The target is ribosomal RNA small subunit methyltransferase G from Desulfovibrionales.

Target sequence: MNETLDAARVAAASDRLGRALTDDQTGLLAVYLGLLVKWNSRMNLVGPATWQEILETLIQDSWHLADLLQTIEPQPAETLDLGAGAGLPGIPLRVFWTAGDYWLVEPRQKRALFMEQAAAHMRLPRTRVLCARMEALPQARRQAGLIVSRAFMPWKKLLAEVRGYLAPGGRVLVMSNEASGETVDGFALEVERDYAVAGKTRWFRLFRLVGEDFR

Starting binder sequence: SLEEKKEELKNKYASLLVEEGKKVVEEYGGDEDLLAEKMSDLIVDVYVDYMEALIEAHLEYTD

Here is the predicted structure of the unmutated complex.
């Protein structure tokens, strides 16, 4: 069944979750949710089985992230979403936050193909998929203003490994279920902010690369 | 094989894009803005179909 998910139902559901969507945002999310449901039984893209559960437990990360990212200065010219999976949070994020070039990095072919289809269908501006491991990224992709990660690797290891992928003053956004208050040498913790999704507390932790020349 | 199927699909959709693109240019080539719009629509439609075919091929030939 290839019918488009009813956008009015998506709008009503997100309104009940406290998020009023524009007609355009509703239409784009309906496309993405429909594609997830279509392929999930054969590809195990996400844990929840219904579009309602996906919206309630996963999509909310993306609109909360958009709210945070709209406040940073400068807005990044380039973002890498490492371990992008089925495109969460990145693809729905691009419904709300369209700054710069956004690269969805995912080595698993079927998931990368799914994201290619979704981004194309949604006509997301400046949003591209790289089916590759991060270590195989070309030098042009190693000057990011922002790196986004959702459960890609332990966060201290992530910060150590992505240092060479950041432009000066670049930032790393880590999504987690716990606050820490910690950072590692070379990074300042700029923001640690909680938000609620489906009755659970989740966290954004935003780190900024600090220059070695200021020692 | 999956690789043979992928090459077949690449050639099929590349040929489709060229063939349909010529029709778009013939029909809309006198209006630069409309041509750009119609060509963009075609490219997106062909690419979405190509991606679906690749997904199906991967599901057929892999776990």
């Amino acid at each position: 069944m290839n019918e488009t998910l009813d956008a009015a139902r998506v709008a009503a559901a997100s309104d009940r979750l406290g998020r009023a969507l524009t007609d355009d945002q509703t239409g784009l999310l309906a496309v993405y949710l429909g594609l997830l449901v279509k392929w999930n039984s054969r590809m195990n893209l996400v844990g929840p089985a219904t579009w309602q559960e996906i919206l309630e437990t996963l999509i909310q990360d993306s609109w909360h992230l958009a709210d945070l990212l709209q406040t940073i200065e400068p807005q990044p010219a380039e973002t890498l979403d490492l371990g992008a999976g089925a495109g969460l949070p990145g693809i729905p994020l691009r419904v709300f936050w369209t700054a710069g070039d956004y690269w969805l990095v995912e080595p698993r072919q079927k998931r990368a193909l799914f994201m290619e289809q979704a981004a194309a269908h949604m006509r997301l501006p400046r949003t591209r998929v790289l089916c590759a491991r991060m270590e195989a990224l070309p030098q042009a992709r190693r000057q990011a203003g922002l790196i986004v990660s959702r459960a890609f690797m332990p966060w201290k290891k992530l910060l150590a490994e992505v240092r060479g992928y950041l432009a000066p003053g670049g930032r790393v956004l880590v999504m987690s279920n716990e606050a820490s208050g910690e950072t590692v040498d070379g990074f300042a913790l700029e923001v640690e902010r909680d938000y609620a999704v489906a009755g659970k507390t989740r966290w954004f932790r935003l780190f900024r690369l600090v220059g070695e020349d200021f020692r | 094989s999956l690789e043979e199927k992928k090459e077949e699909l690449k050639n099929k959709y590349a040929s489709l894009l060229v063939e349909e693109g010529k029709k778009v240019v013939e029909e809309y080539g006198g209006d630069e803005d409309l041509l750009a719009e119609k060509m963009s629509d075609l490219i997106v439609d062909v690419y979405v179909d190509y991606m679906e075919a690749l997904i199906e091929a991967h599901l057929e030939y892999t776990d």

Every structure and binding outcome here is a prediction from computer models of the target and binder together, not a measurement.

## Round 1: I55M, H58N, T62W

With I55M, H58N and T62W, the modelled interface deteriorates sharply. In the starting design, the binder's second helix sets I55 against the target's W39, L113 and Q117, while H58 and T62 hydrogen bond to the target's Q109 and K110, respectively. The variant cannot be placed reliably, so its contacts are unknown. The starting design remains the running best.

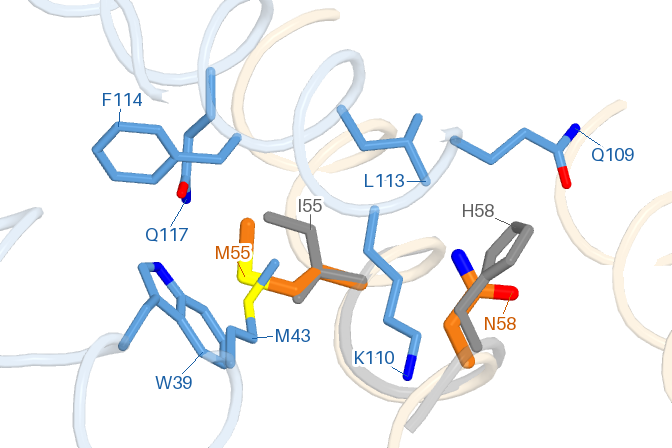
I55M and H58N overlaid on the earlier pose near target W39, Q109 and L113, with old side chains gray, new ones orange and target residues blue. Each close-up shows one of several predicted models, with close polar atoms joined by dashes; only those that persist from model to model count as bonds in the text.

## Round 2: E52V, L59Y

E52V and L59Y cause a steep deterioration in the modelled interface. Binder E52 had a salt bridge to target K38 and a hydrogen bond to Q117, and valine's side chain can make neither. Tyrosine may also crowd L59's spot beside target W39 and R42, though no dependable pose emerges to show this.

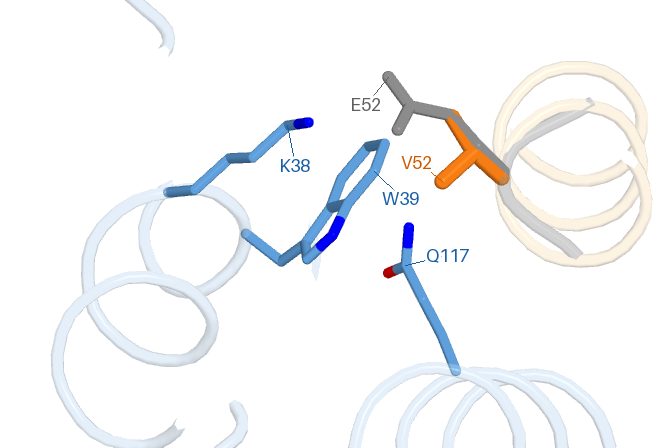
E52V overlaid on the earlier pose, with target K38, W39 and Q117.

## Round 3: E32K, T62G

The pair E32K and T62G improves the modelled interface greatly and becomes the running best. Binder position 32 makes no lasting contact with the target before or after, and glycine gives up T62's hydrogen bond to target K110. That bond seems dispensable, but these contacts do not explain the gain.

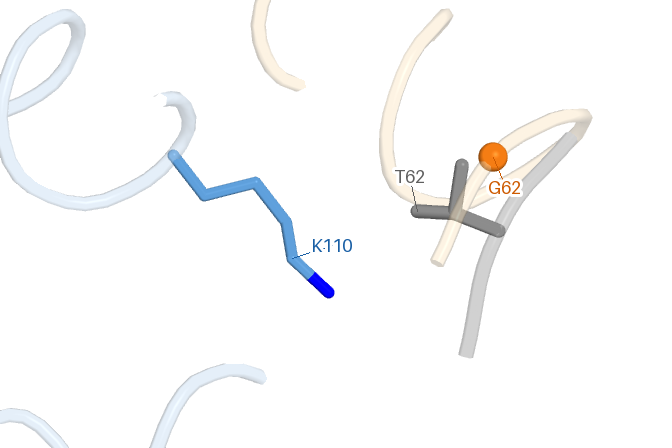
T62G beside target K110.

## Round 4: Y47D, M51S

After Y47D and M51S, the modelled interface deteriorates badly, leaving no trustworthy pose. Binder Y47 had hydrogen bonded to target E116 and covered A120, while M51 lay along E116 and Q117. Both replacements are smaller, and aspartate would bring a negative charge near E116, so lost packing and repulsion are plausible causes.

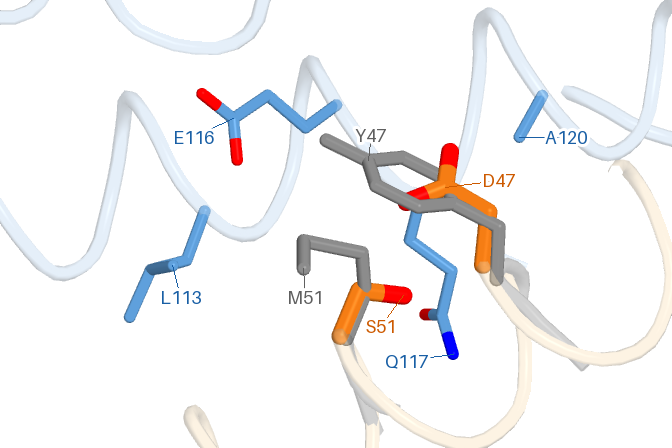
M51S and Y47D with target L113, E116, Q117 and A120.

## Round 5: Y47D, I55A, E56K

Combining Y47D, I55A and E56K makes the modelled interface deteriorate severely. In the running best, I55 fills a hydrophobic patch formed by target W39, M43 and L113, which alanine would leave partly empty. Lysine would turn binder E56's salt bridge with target R42 into a meeting of like charges. With the pose uncertain and Y47 also gone, no single edit can be blamed.

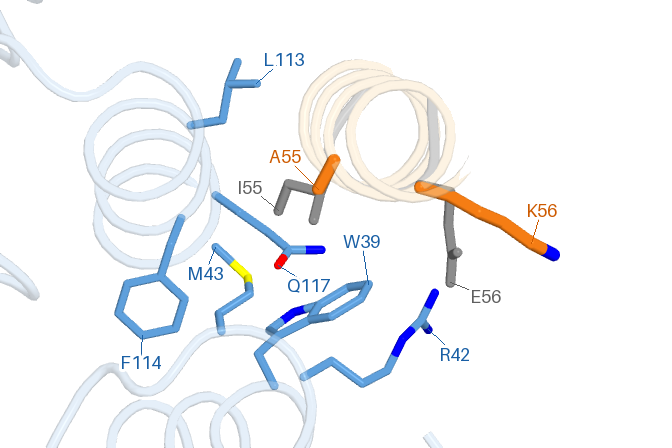
I55A and E56K overlaid on the earlier pose, near target W39, R42, M43 and L113.

## Round 6: M51Q, I55S, H58R

The modelled interface deteriorates heavily under M51Q, I55S and H58R, and the binder finds no clear placement. Two of its hydrophobic contact residues become polar, probably a poor trade beside target W39 and L113. Arginine also puts a positive charge where H58 rested against target K110.

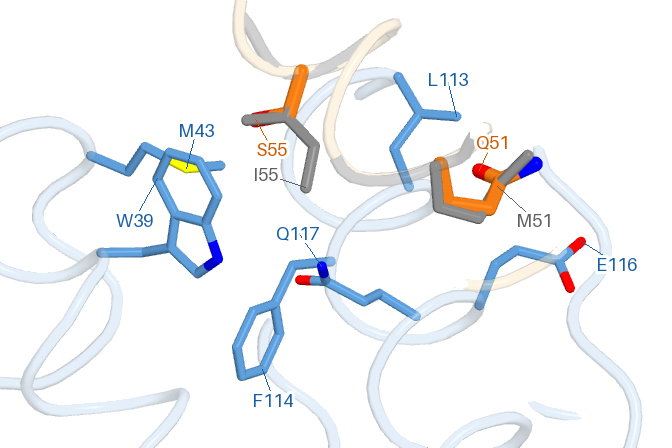
I55S and M51Q overlaid on the earlier pose, near target W39, L113, E116 and Q117.

## Round 7: S40D, I55K

S40D with I55K brings another large deterioration in the modelled interface. Binder S40 only grazed target R123, whereas I55 sat in the hydrophobic patch. The cost of burying a charged lysine there is the likelier explanation, although the pose is too uncertain to confirm it.

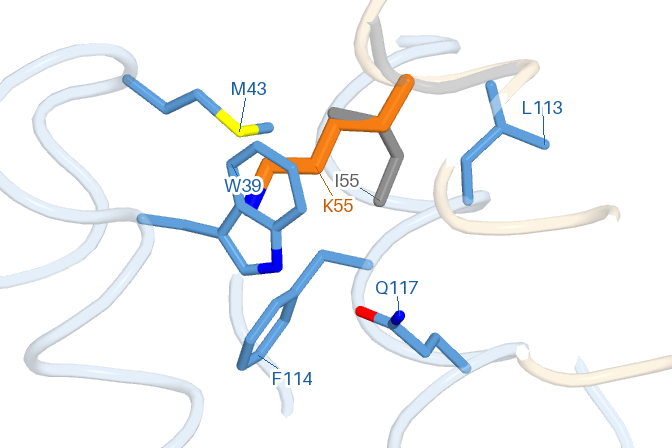
I55K overlaid on the earlier pose, among target W39, M43, L113 and F114.

## Round 8: E56S, L59V

This round makes E56S and L59V, and the modelled interface deteriorates sharply. Binder E56 and L59 both leaned on target W39 and R42, with L59 also reaching K110. The variant has no reliable pose, but serine cannot keep the salt bridge to R42, and valine has less reach than leucine and favors helices less.

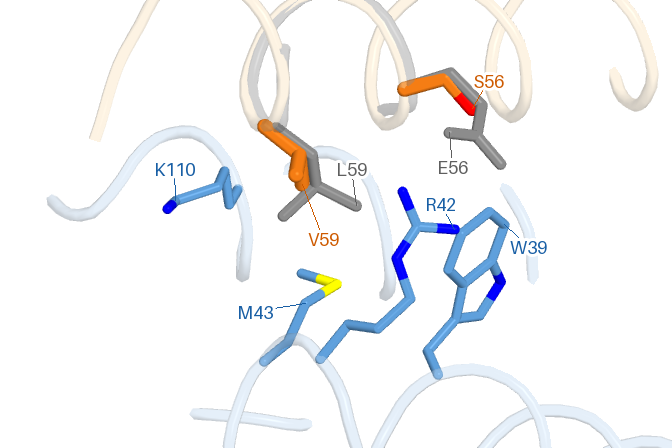
L59V and E56S overlaid on the earlier pose, with target W39, R42, M43 and K110.

## Round 9: E27K, D49N

E27K and D49N improve the modelled interface, and both join the running best. Neither E27, in the binder's first helix, nor D49, in its second, holds a consistent contact with the target, and nor do their replacements. As in round 3, the binder becomes less negative, which may matter, but direct contacts offer no explanation.

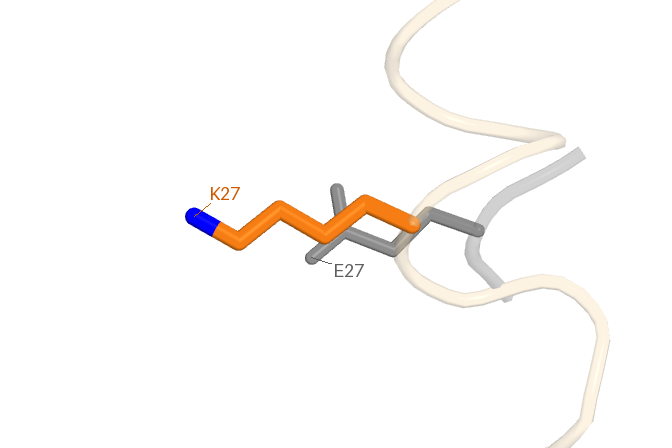
E27K, with no target residue close enough to draw.

## Round 10: K6R, D41E, I55A

With K6R, D41E and I55A, the modelled interface deteriorates markedly and no convincing pose remains. Binder K6 only brushed target Q109, while D41 formed a salt bridge with R123 in a target loop. Those two edits preserve charge, so suspicion falls on the gap alanine would leave at position 55, though the longer glutamate could contribute.

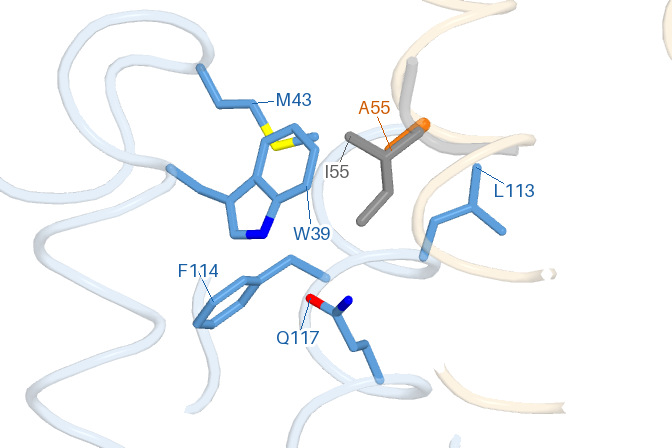
I55A with target W39, M43, L113 and F114.

## Round 11: D41L, E52D

A large deterioration of the modelled interface follows D41L and E52D. Leucine cannot replace binder D41's salt bridge to target R123. Aspartate keeps E52's charge but is one carbon shorter, and may struggle to reach target K38 or lie against W39. The variant's placement is too doubtful to check.

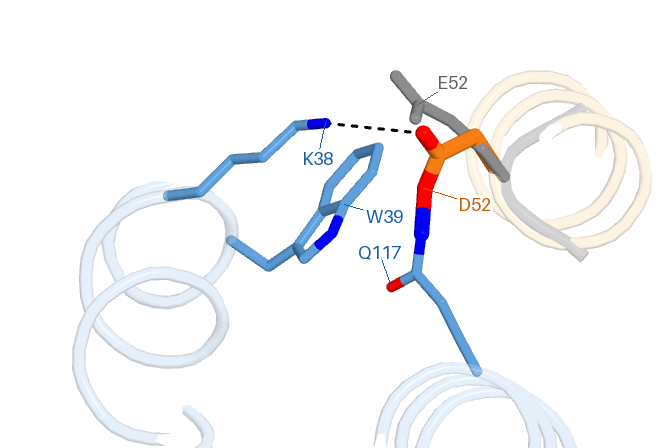
E52D with target K38, W39 and Q117.

## Round 12: V48H, E52Q, H58Y

V48H, E52Q and H58Y make the modelled interface deteriorate steeply. Binder H48 adds a hydrogen bond to target Q117 but loses valine's contact with A120. At binder position 52, the salt bridge to target K38 becomes a neutral hydrogen bond, while Y58 keeps histidine's neighbors. The extra bond apparently cannot offset the lost packing, the lost charge pair or both.

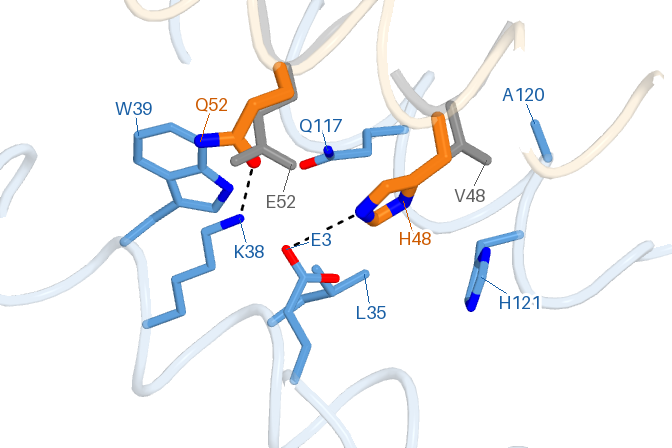
V48H and E52Q with target K38, W39, Q117, A120 and H121.

## Round 13: E37K, D45K, Y47F

The modelled interface improves with E37K, D45K and Y47F, and all three pass into the running best. Binder F47 gives up tyrosine's hydrogen bond to target E116, but its ring lies against both E116 and A120, suggesting that the ring matters more than the hydroxyl. Binder positions 37 and 45 have no persistent target contact either way. Once more the binder sheds negative charge, so F47 cannot be given sole credit.

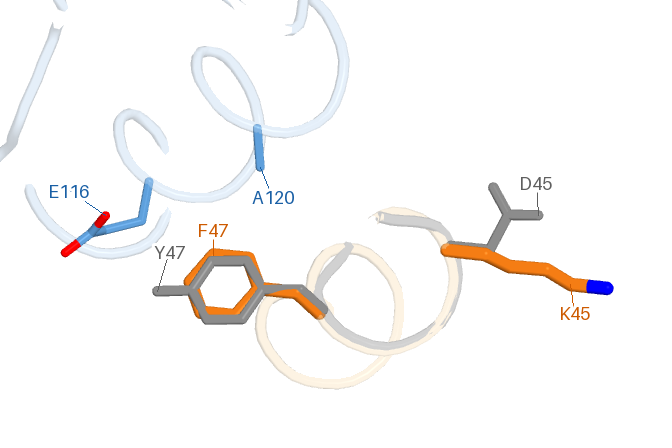
Y47F and D45K with target E116 and A120.

## Round 14: I55Y, H58D

Under I55Y and H58D, the modelled interface deteriorates severely, with no settled pose. Binder I55 now nestles among target W39, M43, L113 and F114, where tyrosine may be too bulky. Aspartate would remove the H58 ring that rests against target K110 and L113, and might lose its hydrogen bond to Q109.

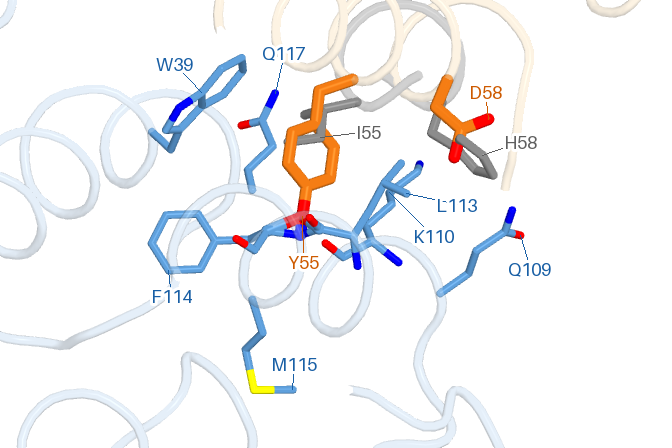
I55Y and H58D with target W39, Q109, K110, L113 and F114.

## Round 15: V44N, F47W, I55V

V44N, F47W and I55V produce a large deterioration in the modelled interface. Binder N44 still meets target R123, but W47 only skims E116 and A120, and the smaller V55 loses M43 and F114. Binder V48 and E52 also lose their hydrogen bonds to target Q117, while D63 gains a backbone hydrogen bond to target K110. The middle of the helix seems to sit less snugly.

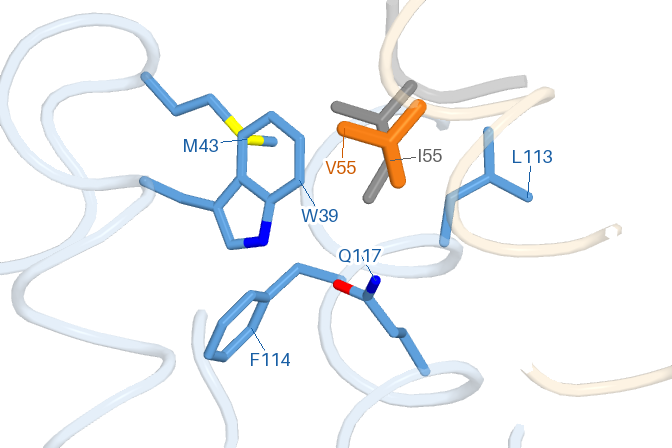
I55V with target W39, M43, L113 and F114.

## Round 16: E52K, L54I

The modelled interface deteriorates badly with E52K and L54I. Lysine at binder position 52 would face target K38 with the same charge, and branching nearer the backbone could disturb L54's fit against target L113. Repulsion seems the stronger explanation, but there is no credible pose to test it against.

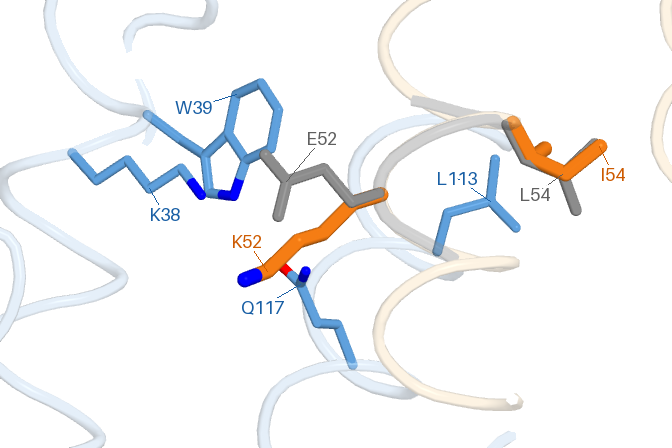
E52K and L54I overlaid on the earlier pose, with target K38, W39, L113 and Q117.

## Round 17: D41E, E56V

With D41E and E56V, the modelled interface deteriorates. Binder E41 keeps its charge yet loses the salt bridge to target R123, making only glancing contact. Binder V56 stays against target W39 but cannot pair with R42, and I55 slips away from target M43. The lost salt bridges probably account for much of the decline.

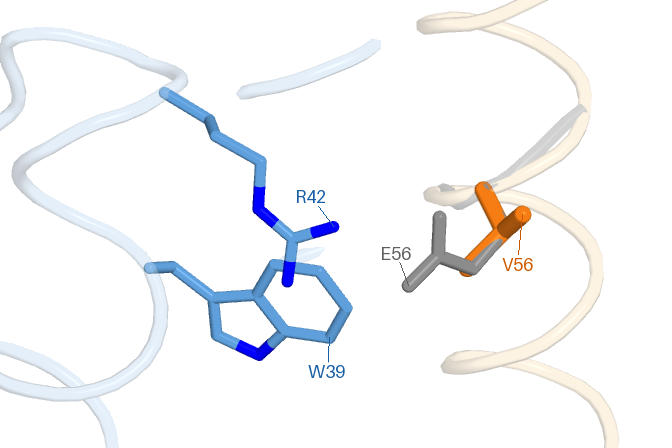
E56V with target W39 and R42.

## What this target wants

The best design overall comes from round 13. It carries E27K, E32K, E37K, D45K, Y47F, D49N and T62G, and its confidently modelled interface is greatly improved over the start.

Final binder sequence: SLEEKKEELKNKYASLLVEEGKKVVEKYGGDKDLLAKKMSDLIVKVFVNYMEALIEAHLEYGD

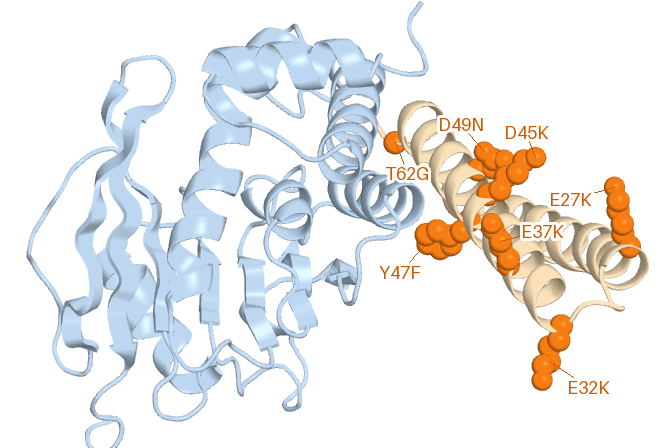
The whole final complex, with the target pale blue, the binder pale orange and side chains that differ from the start as orange spheres.

The predictions favor a binder helix with a closely fitted hydrophobic face. Binder I55 sits among target W39, M43, L113 and F114, flanked by the binder's M51, L54 and L59. Further along, binder F47 and V48 cover target A120, and binder V44 meets target R123. At the other end of the face, binder H58 rests against target L113 and hydrogen bonds to Q109.

They also favor acidic side chains of the right length facing the target's basic residues: binder D41 for R123, E52 for K38 and E56 for R42. Away from these contacts, every improvement includes swapping an acidic residue for lysine, although the reason is unresolved.

The changes to avoid, going by the predictions, are removing or reversing those three acidic charges, shrinking the hydrophobic face or making it polar, and forcing larger rings into it. Every variant that replaces I55 or E52 fares much worse, though each also carries other edits. The side-chain hydrogen bonds from binder positions 47 and 62 appear expendable, while close packing and the salt bridges look worth keeping.